Biochemist: Our target is a bacterial FHA domain-containing protein, possibly just one domain of it: MPQRAVLTVTRGPNQDDAISLDTGSCRLIGRHLSDNETVMIDRDGNRLLDGQAARILTSHLKDRAPATGVSPVEGFSVNAFERGPDVILADDSISRAHAMIFLDTNGLGVIDLASTNGTFINNDRIGSALAKDGDVLTIGSSELGLQIK

The starting binder is a nanobody: QVQLVESGGGLVQAGGSLRLSCAASGRTSFLNAMGWFRQAPGKEREFVAAIGLYVDRTYYADSVKGRFTISRDNAKNTVYLQMNSLKPEDTAVYYCAAKDELGSPRDEERYDYWGQGTQVTVSS

Backbone model:
Amino acid sequence: MPQRAVLTVTRGPNQDDAISLDTGSCRLIGRHLSDNETVMIDRDGNRLLDGQAARILTSHLKDRAPATGVSPVEGFSVNAFERGPDVILADDSISRAHAMIFLDTNGLGVIDLASTNGTFINNDRIGSALAKDGDVLTIGSSELGLQIK
Amino acid sequence: QVQLVESGGGLVQAGGSLRLSCAASGRTSFLNAMGWFRQAPGKEREFVAAIGLYVDRTYYADSVKGRFTISRDNAKNTVYLQMNSLKPEDTAVYYCAAKDELGSPRDEERYDYWGQGTQVTVSS
Repeated sequence: MPQRAVLTVTRGPNQDDAISLDTGSCRLIGRHLSDNETVMIDRDGNRLLDGQAARILTSHLKDRAPATGVSPVEGFSVNAFERGPDVILADDSISRAHAMIFLDTNGLGVIDLASTNGTFINNDRIGSALAKDGDVLTIGSSELGLQIK
Repeated sequence: QVQLVESGGGLVQAGGSLRLSCAASGRTSFLNAMGWFRQAPGKEREFVAAIGLYVDRTYYADSVKGRFTISRDNAKNTVYLQMNSLKPEDTAVYYCAAKDELGSPRDEERYDYWGQGTQVTVSS
């Protein structure tokens, strides 16, 4: 039975919004763009990650793989995680490429992409950590409650 | 990457009922809401109803509250619109829509995936 994670925004401008991902998937969390901002996007409409973000992800994902065998695609793809649509939050205190979340059989991995304000799990600042069912992620001023089903 | 297929439209007398169905297929695991919009001849498309797929919340246009009910089948990625007490002004093409972008399910611009539409005609 496939495992799924659901993140519900419990505080912040997106309160009551929810997103999900299945085992073997990843999603970038970032801020919506102001009128004067642009970003590079890949062919799927997702934000291209710069070299620093890609190196951070590669460093933390070396030992984690969904074992899907998926070939790399434009943008970030390490150990064949399938990248879903970016999670774009309206919270201005979030970096444009703030954190990556990904789900494997161990749980929800969360990797901070050198964000300005940091990424937190249950109020503990993290660089890379595994979140468990019931944990609360804090990204900027937004809080997201995690359910793993 | 997501396909939406509507069914259940047709001709009905005023005061009657219809049930529309919308089945989603493809990369549906990222969807966070599905809904219905309608367009009458010569008018702009308007919001009718929506349902959150992971938040237990439904949304309705004022013109249909109390008459229309949106629901979903969790196992099949299918949403339904039960339309009761139909009026001639409910005559329109009804479009199923789905989104993976965050934001209000009432906002048409948030929806990237659209069905082909199904005609509902309510005769007086």

How does it sit?

Structural biologist: Against target strands and nearby loops. Its CDR1 reaches the loop around target P85, CDR2 spans target R4, S20 and D16, and CDR3 meets target D17 and I19. Numbering is sequential along each chain, not by antibody convention. Every structure and outcome here is computed, with nothing measured in a lab.

Biochemist: What do the binder mutations R57->N and L102->I do?

Structural biologist: R57 forms a salt bridge with target D16, and L102 rests on target D17 and I19. Predicted affinity is far lower, with no reliable pose. Either the lost charge or isoleucine's different branching could be responsible.

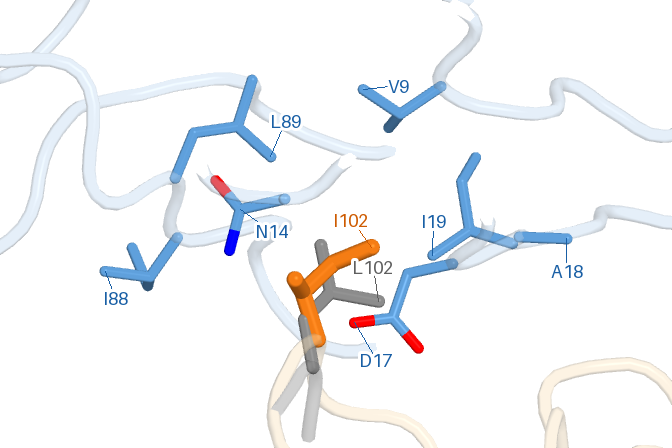
L102->I near target D17, I19 and L89, with the old side chain gray, the new one orange and target residues blue. Here and below, any dashes link polar atoms that lie close in one sampled model; the text goes by what most predictions agree on, which may be fewer bonds.

Biochemist: And R27->N, Y54->L, R57->K and L102->F?

Structural biologist: Besides the contacts at 57 and 102, this involves binder R27's salt bridge to target E82, and Y54, which lies against target V6 and hydrogen-bonds to target R4 and S20. Predicted affinity is about unchanged, so the start stays the running best. N27 only grazes target E82, K57 has no steady partner, and L54 meets target A18, I19 and S20. F102 spreads onto target V9, N14, A18, V87 and L89, and that largely nonpolar contact may offset the lost salt bridges.

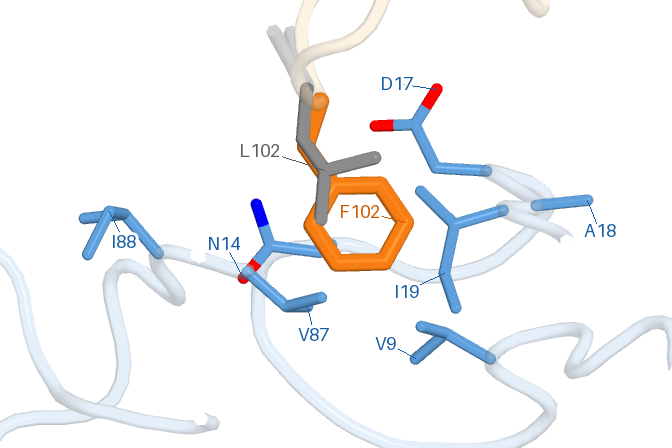
L102->F among target V9, I19 and V87.

Biochemist: What about G52->R?

Structural biologist: This CDR2 glycine makes no steady contact. The variant is expected to be a stronger binder and becomes the running best. R52 forms a salt bridge with target D17, so the gain probably comes from placing positive charge beside an acidic patch.

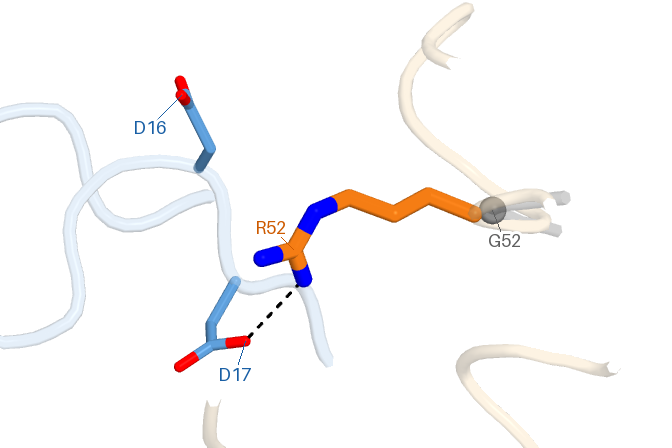
G52->R beside target D16 and D17.

Biochemist: With R52 carried forward, how do R57->H and L102->K fare?

Structural biologist: R57 still pairs with target D16, and L102 covers target D17 and I19. The mutations are predicted to diminish binding sharply, leaving no dependable pose. Mostly neutral histidine may lose the pairing, and lysine may suit the nonpolar surface poorly.

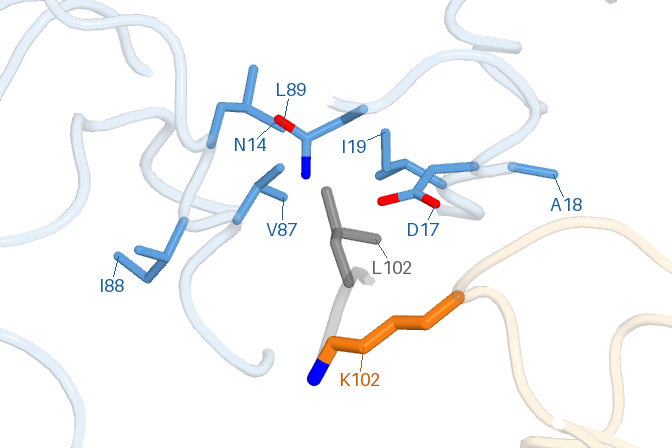
L102->K near target D17, I19 and V87.

Biochemist: And D100->Y alone?

Structural biologist: D100, in CDR3, leans on target P85. Predicted affinity is lower. Tyrosine touches the same proline, but binder Y54 loses its hydrogen bonds to target R4 and S20, while binder N32 and V55 gain contacts with target A18. That rearrangement may be the cost.

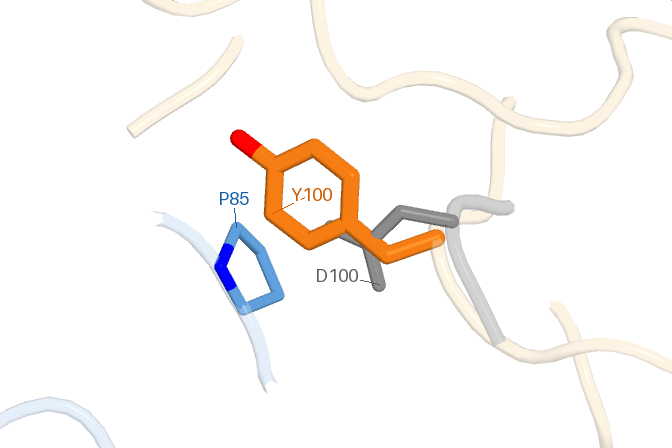
D100->Y beside target P85.

Biochemist: What happens with F30->S and G103->N?

Structural biologist: F30, in CDR1, lies across target S25, R27, G84 and P85, while G103's backbone hydrogen-bonds to target D17. This is expected to be a much weaker binder, and its placement is uncertain. Serine may leave the ring's space unfilled, or asparagine may strain CDR3.

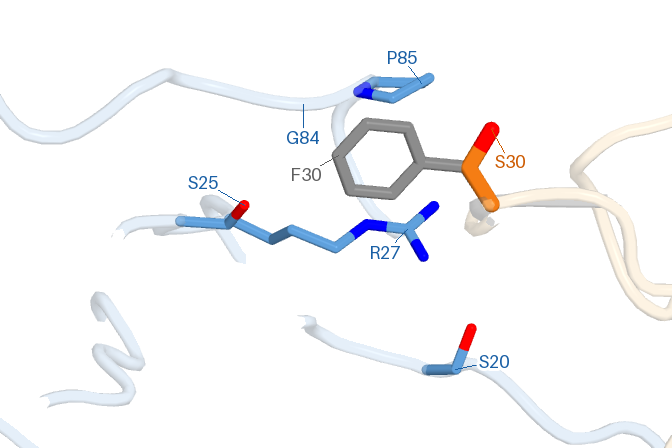
F30->S, overlaid on the earlier pose, near target S25, R27 and P85.

Biochemist: How about Y54->D with D100->E?

Structural biologist: Y54 contacts target R4, V6 and S20, and D100 touches target P85. Predicted affinity is much lower, and no convincing pose emerges. Losing the tyrosine ring is a plausible cause, though the mutations aren't separated.

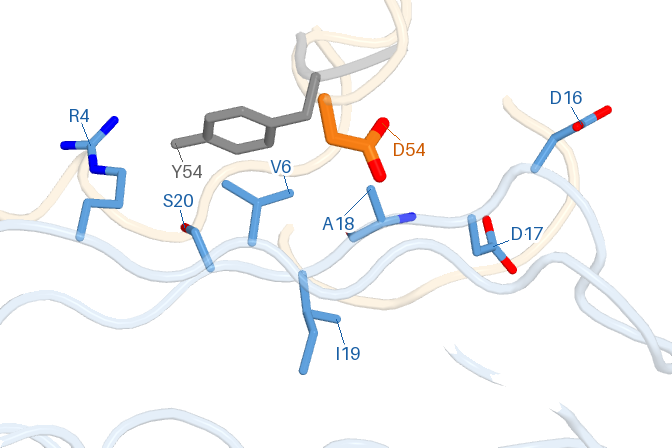
Y54->D, overlaid on the earlier pose, near target R4, V6 and S20.

Biochemist: And R27->L, R52->S, Y54->M and D100->K?

Structural biologist: The two arginines pair with target E82 and D17, while Y54 and D100 sit as before. The set is predicted to diminish binding greatly. There is no trustworthy pose, but removing both salt bridges could contribute.

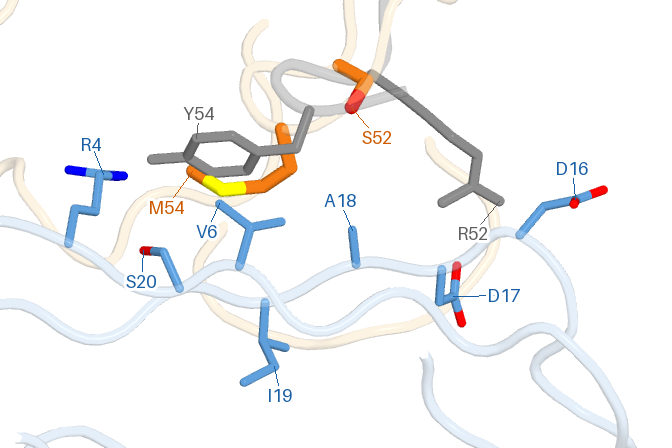
Y54->M and R52->S near target R4, D17 and S20.

Biochemist: What does Y54->N do by itself?

Structural biologist: Tyrosine supplies hydrogen bonds to target R4 and S20, plus packing against target V6 and S20. Predicted affinity is far lower. Asparagine keeps both bonds and adds contact with target A18, but the ring's packing disappears, and binder S29 trades its bonds to target S20 and D22 for one to R4. Hydrogen bonding alone seems insufficient here. Nonpolar bulk may matter more, which fits leucine being tolerated in the earlier combination.

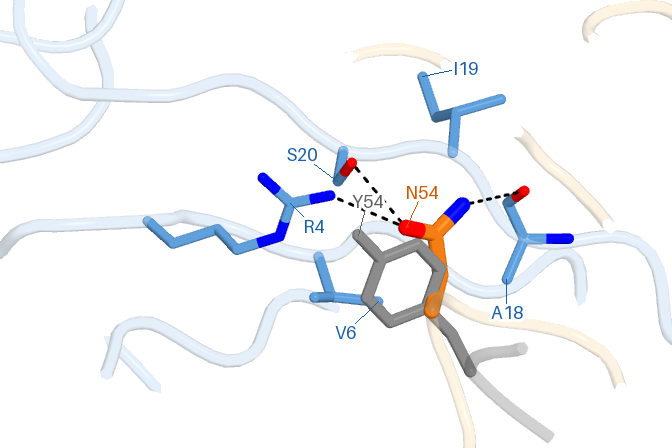
Y54->N among target R4, V6, A18 and S20.

Biochemist: What about F30->W, R57->K, E101->L and E108->P?

Structural biologist: F30 covers the patch around target G84, R57 pairs with target D16, and neither CDR3 glutamate has a steady target contact. Together they are predicted to boost binding, and all four enter the running best. W30 covers the same residues, K57 keeps the bridge and also nestles against target D16, and L101 and P108 make no lasting contact. A broader ring or less negative charge might help, but no mutation can be singled out.

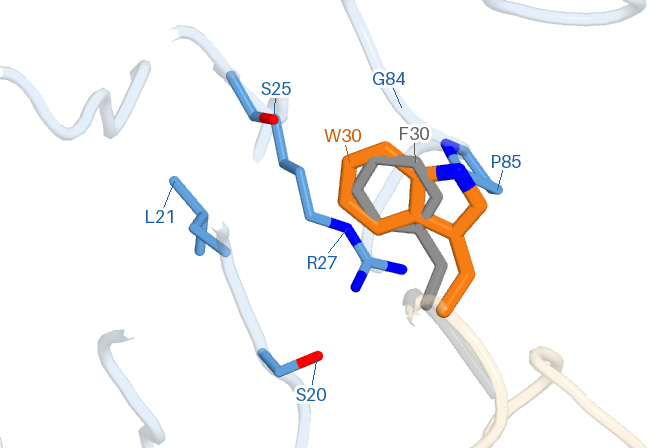
F30->W against target S25, R27, G84 and P85.

Biochemist: From there, what of S29->Y, W30->E, N32->I and L102->N?

Structural biologist: S29's backbone bonds to target S20, W30 covers its patch, N32 brushes target A18, and L102 meets target D17 and I19. The variant is expected to be a far weaker binder, without a reliable pose. Making both 30 and 102 polar may remove important packing.

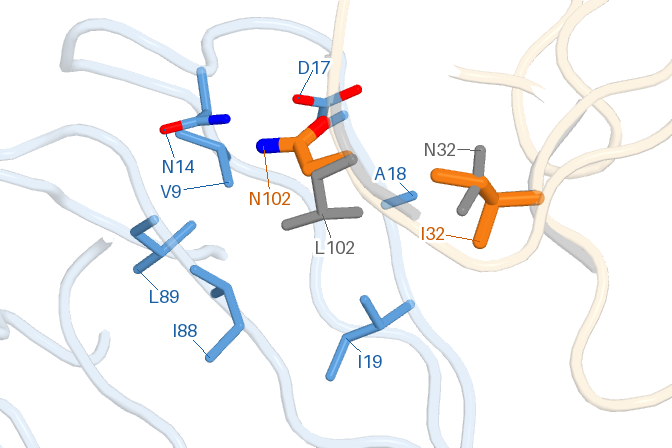
L102->N and N32->I, overlaid on the earlier pose, near target D17, A18 and I19.

Biochemist: And R27->D, N32->A, Y54->E and D100->Q?

Structural biologist: Binder R27, N32 and D100 meet target E82, A18 and P85, respectively, and Y54 contacts target R4, V6, A18 and S20. Predicted affinity is much lower, and the pose is unresolved. Aspartate might repel target E82, compounding the loss of the ring at 54.

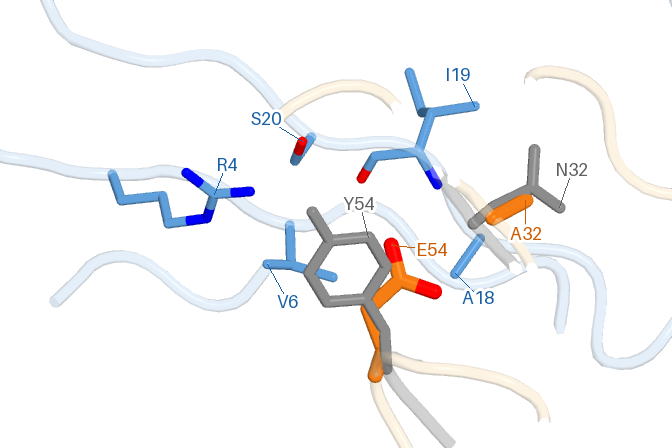
Y54->E and N32->A, overlaid on the earlier pose, near target R4, A18 and S20.

Biochemist: How do R27->Y, S29->H, W30->T and K57->D fare?

Structural biologist: Those residues engage target E82, S20, the G84 patch and D16, in that order. The mutations are predicted to diminish binding severely. With no clear pose, I can only suspect the lost salt bridges, the missing ring and an acid facing target D16.

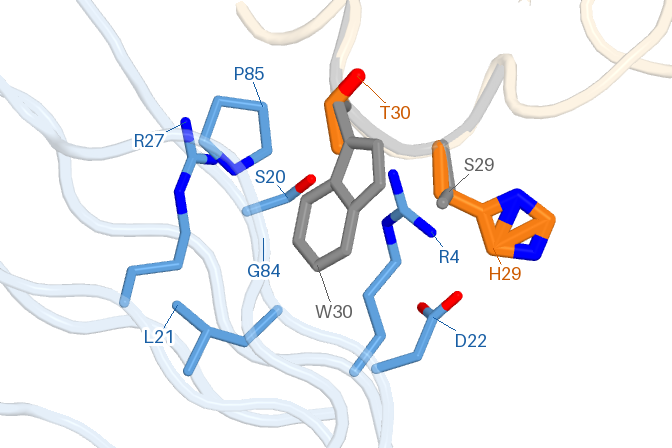
W30->T and S29->H, overlaid on the earlier pose, near target S20, R27 and P85.

Biochemist: What about reverting with W30->F and R52->G?

Structural biologist: W30 lies on the G84 patch, while R52 pairs with target D17 and now also bonds to target D16's backbone. Predicted affinity is far lower, with no dependable placement. That fits R52's earlier benefit, although the start adopts a pose with both F30 and G52, so contacts don't fully explain the drop.

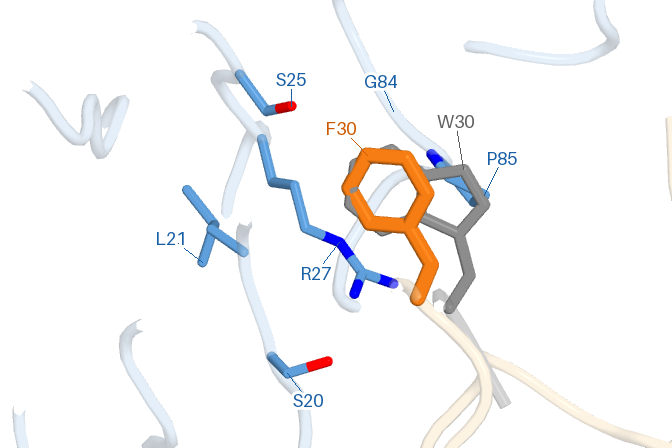
W30->F near target S25, R27, G84 and P85.

Biochemist: And S29->T, Y54->S, Y59->H and L102->Y?

Structural biologist: S29 and Y54 both bond to target S20, Y59 skims target D16, and L102 rests on target D17 and I19. This is expected to be a much weaker binder, again without a clear pose. A small polar residue at 54 is a suspect, given the asparagine result.

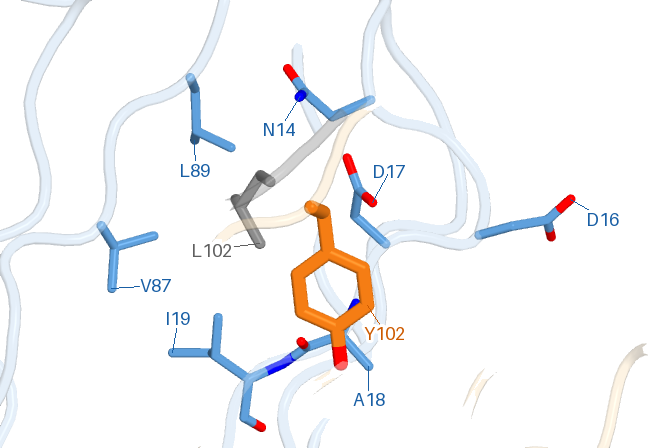
L102->Y, overlaid on the earlier pose, near target D17, I19 and V87.

Biochemist: What do D100->Y and L102->M do together?

Structural biologist: D100 touches target P85, and L102 target D17 and I19. Predicted affinity is higher, and both join the running best. Y100 stays on the proline, while M102 additionally reaches target V87 and L89. Binder N32 settles against target A18, and Y54 loses its bond to target S20. Flexible methionine may fit the nonpolar patch better. D100->Y alone was unfavorable, but in a different background, so the credit remains uncertain.

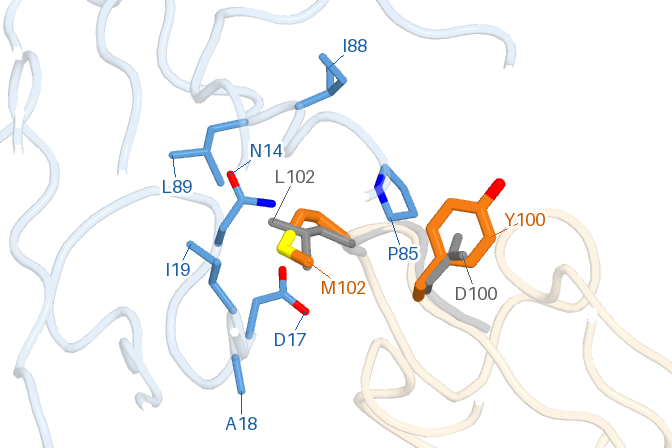
L102->M and D100->Y near target I19, P85 and L89.

Biochemist: Which design is best overall?

Structural biologist: That one, carrying F30->W, G52->R, R57->K, D100->Y, E101->L, L102->M and E108->P. Its pose is confidently modelled, and its predicted affinity is far higher than the start's: QVQLVESGGGLVQAGGSLRLSCAASGRTSWLNAMGWFRQAPGKEREFVAAIRLYVDKTYYADSVKGRFTISRDNAKNTVYLQMNSLKPEDTAVYYCAAKYLMGSPRDPERYDYWGQGTQVTVSS

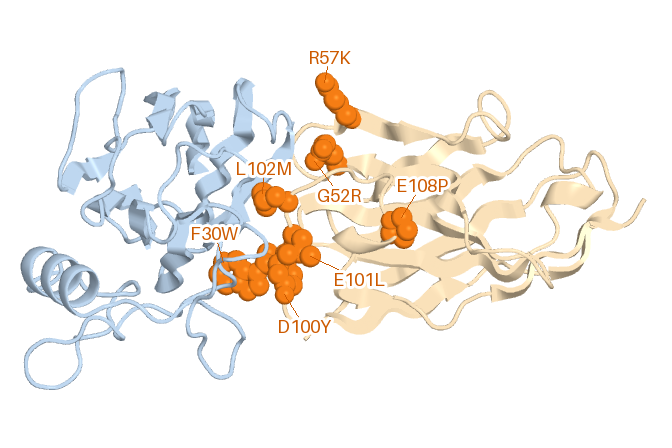
The final complex, with the target pale blue, the binder pale orange and side chains that differ from the start as orange spheres.

Biochemist: So what does this target want from a binder?

Structural biologist: The predictions favor positive charge facing target D16 and D17, most clearly arginine at binder position 52, accompanied by lysine or arginine at 57. They favor an aromatic ring at 30 against target G84 and P85, tyrosine at 54 across target V6 and S20, and a nonpolar residue at 102 that reaches target I19, V87 and L89. Binder R27 pairs with target E82 but appears replaceable in one combination, and tyrosine at 100 seems to depend on its company. The predictions disfavor small polar residues at 54. Less certainly, since the evidence comes from combined mutations, they disfavor losing the ring at 30, polar residues at 102, and acids facing the target's acids.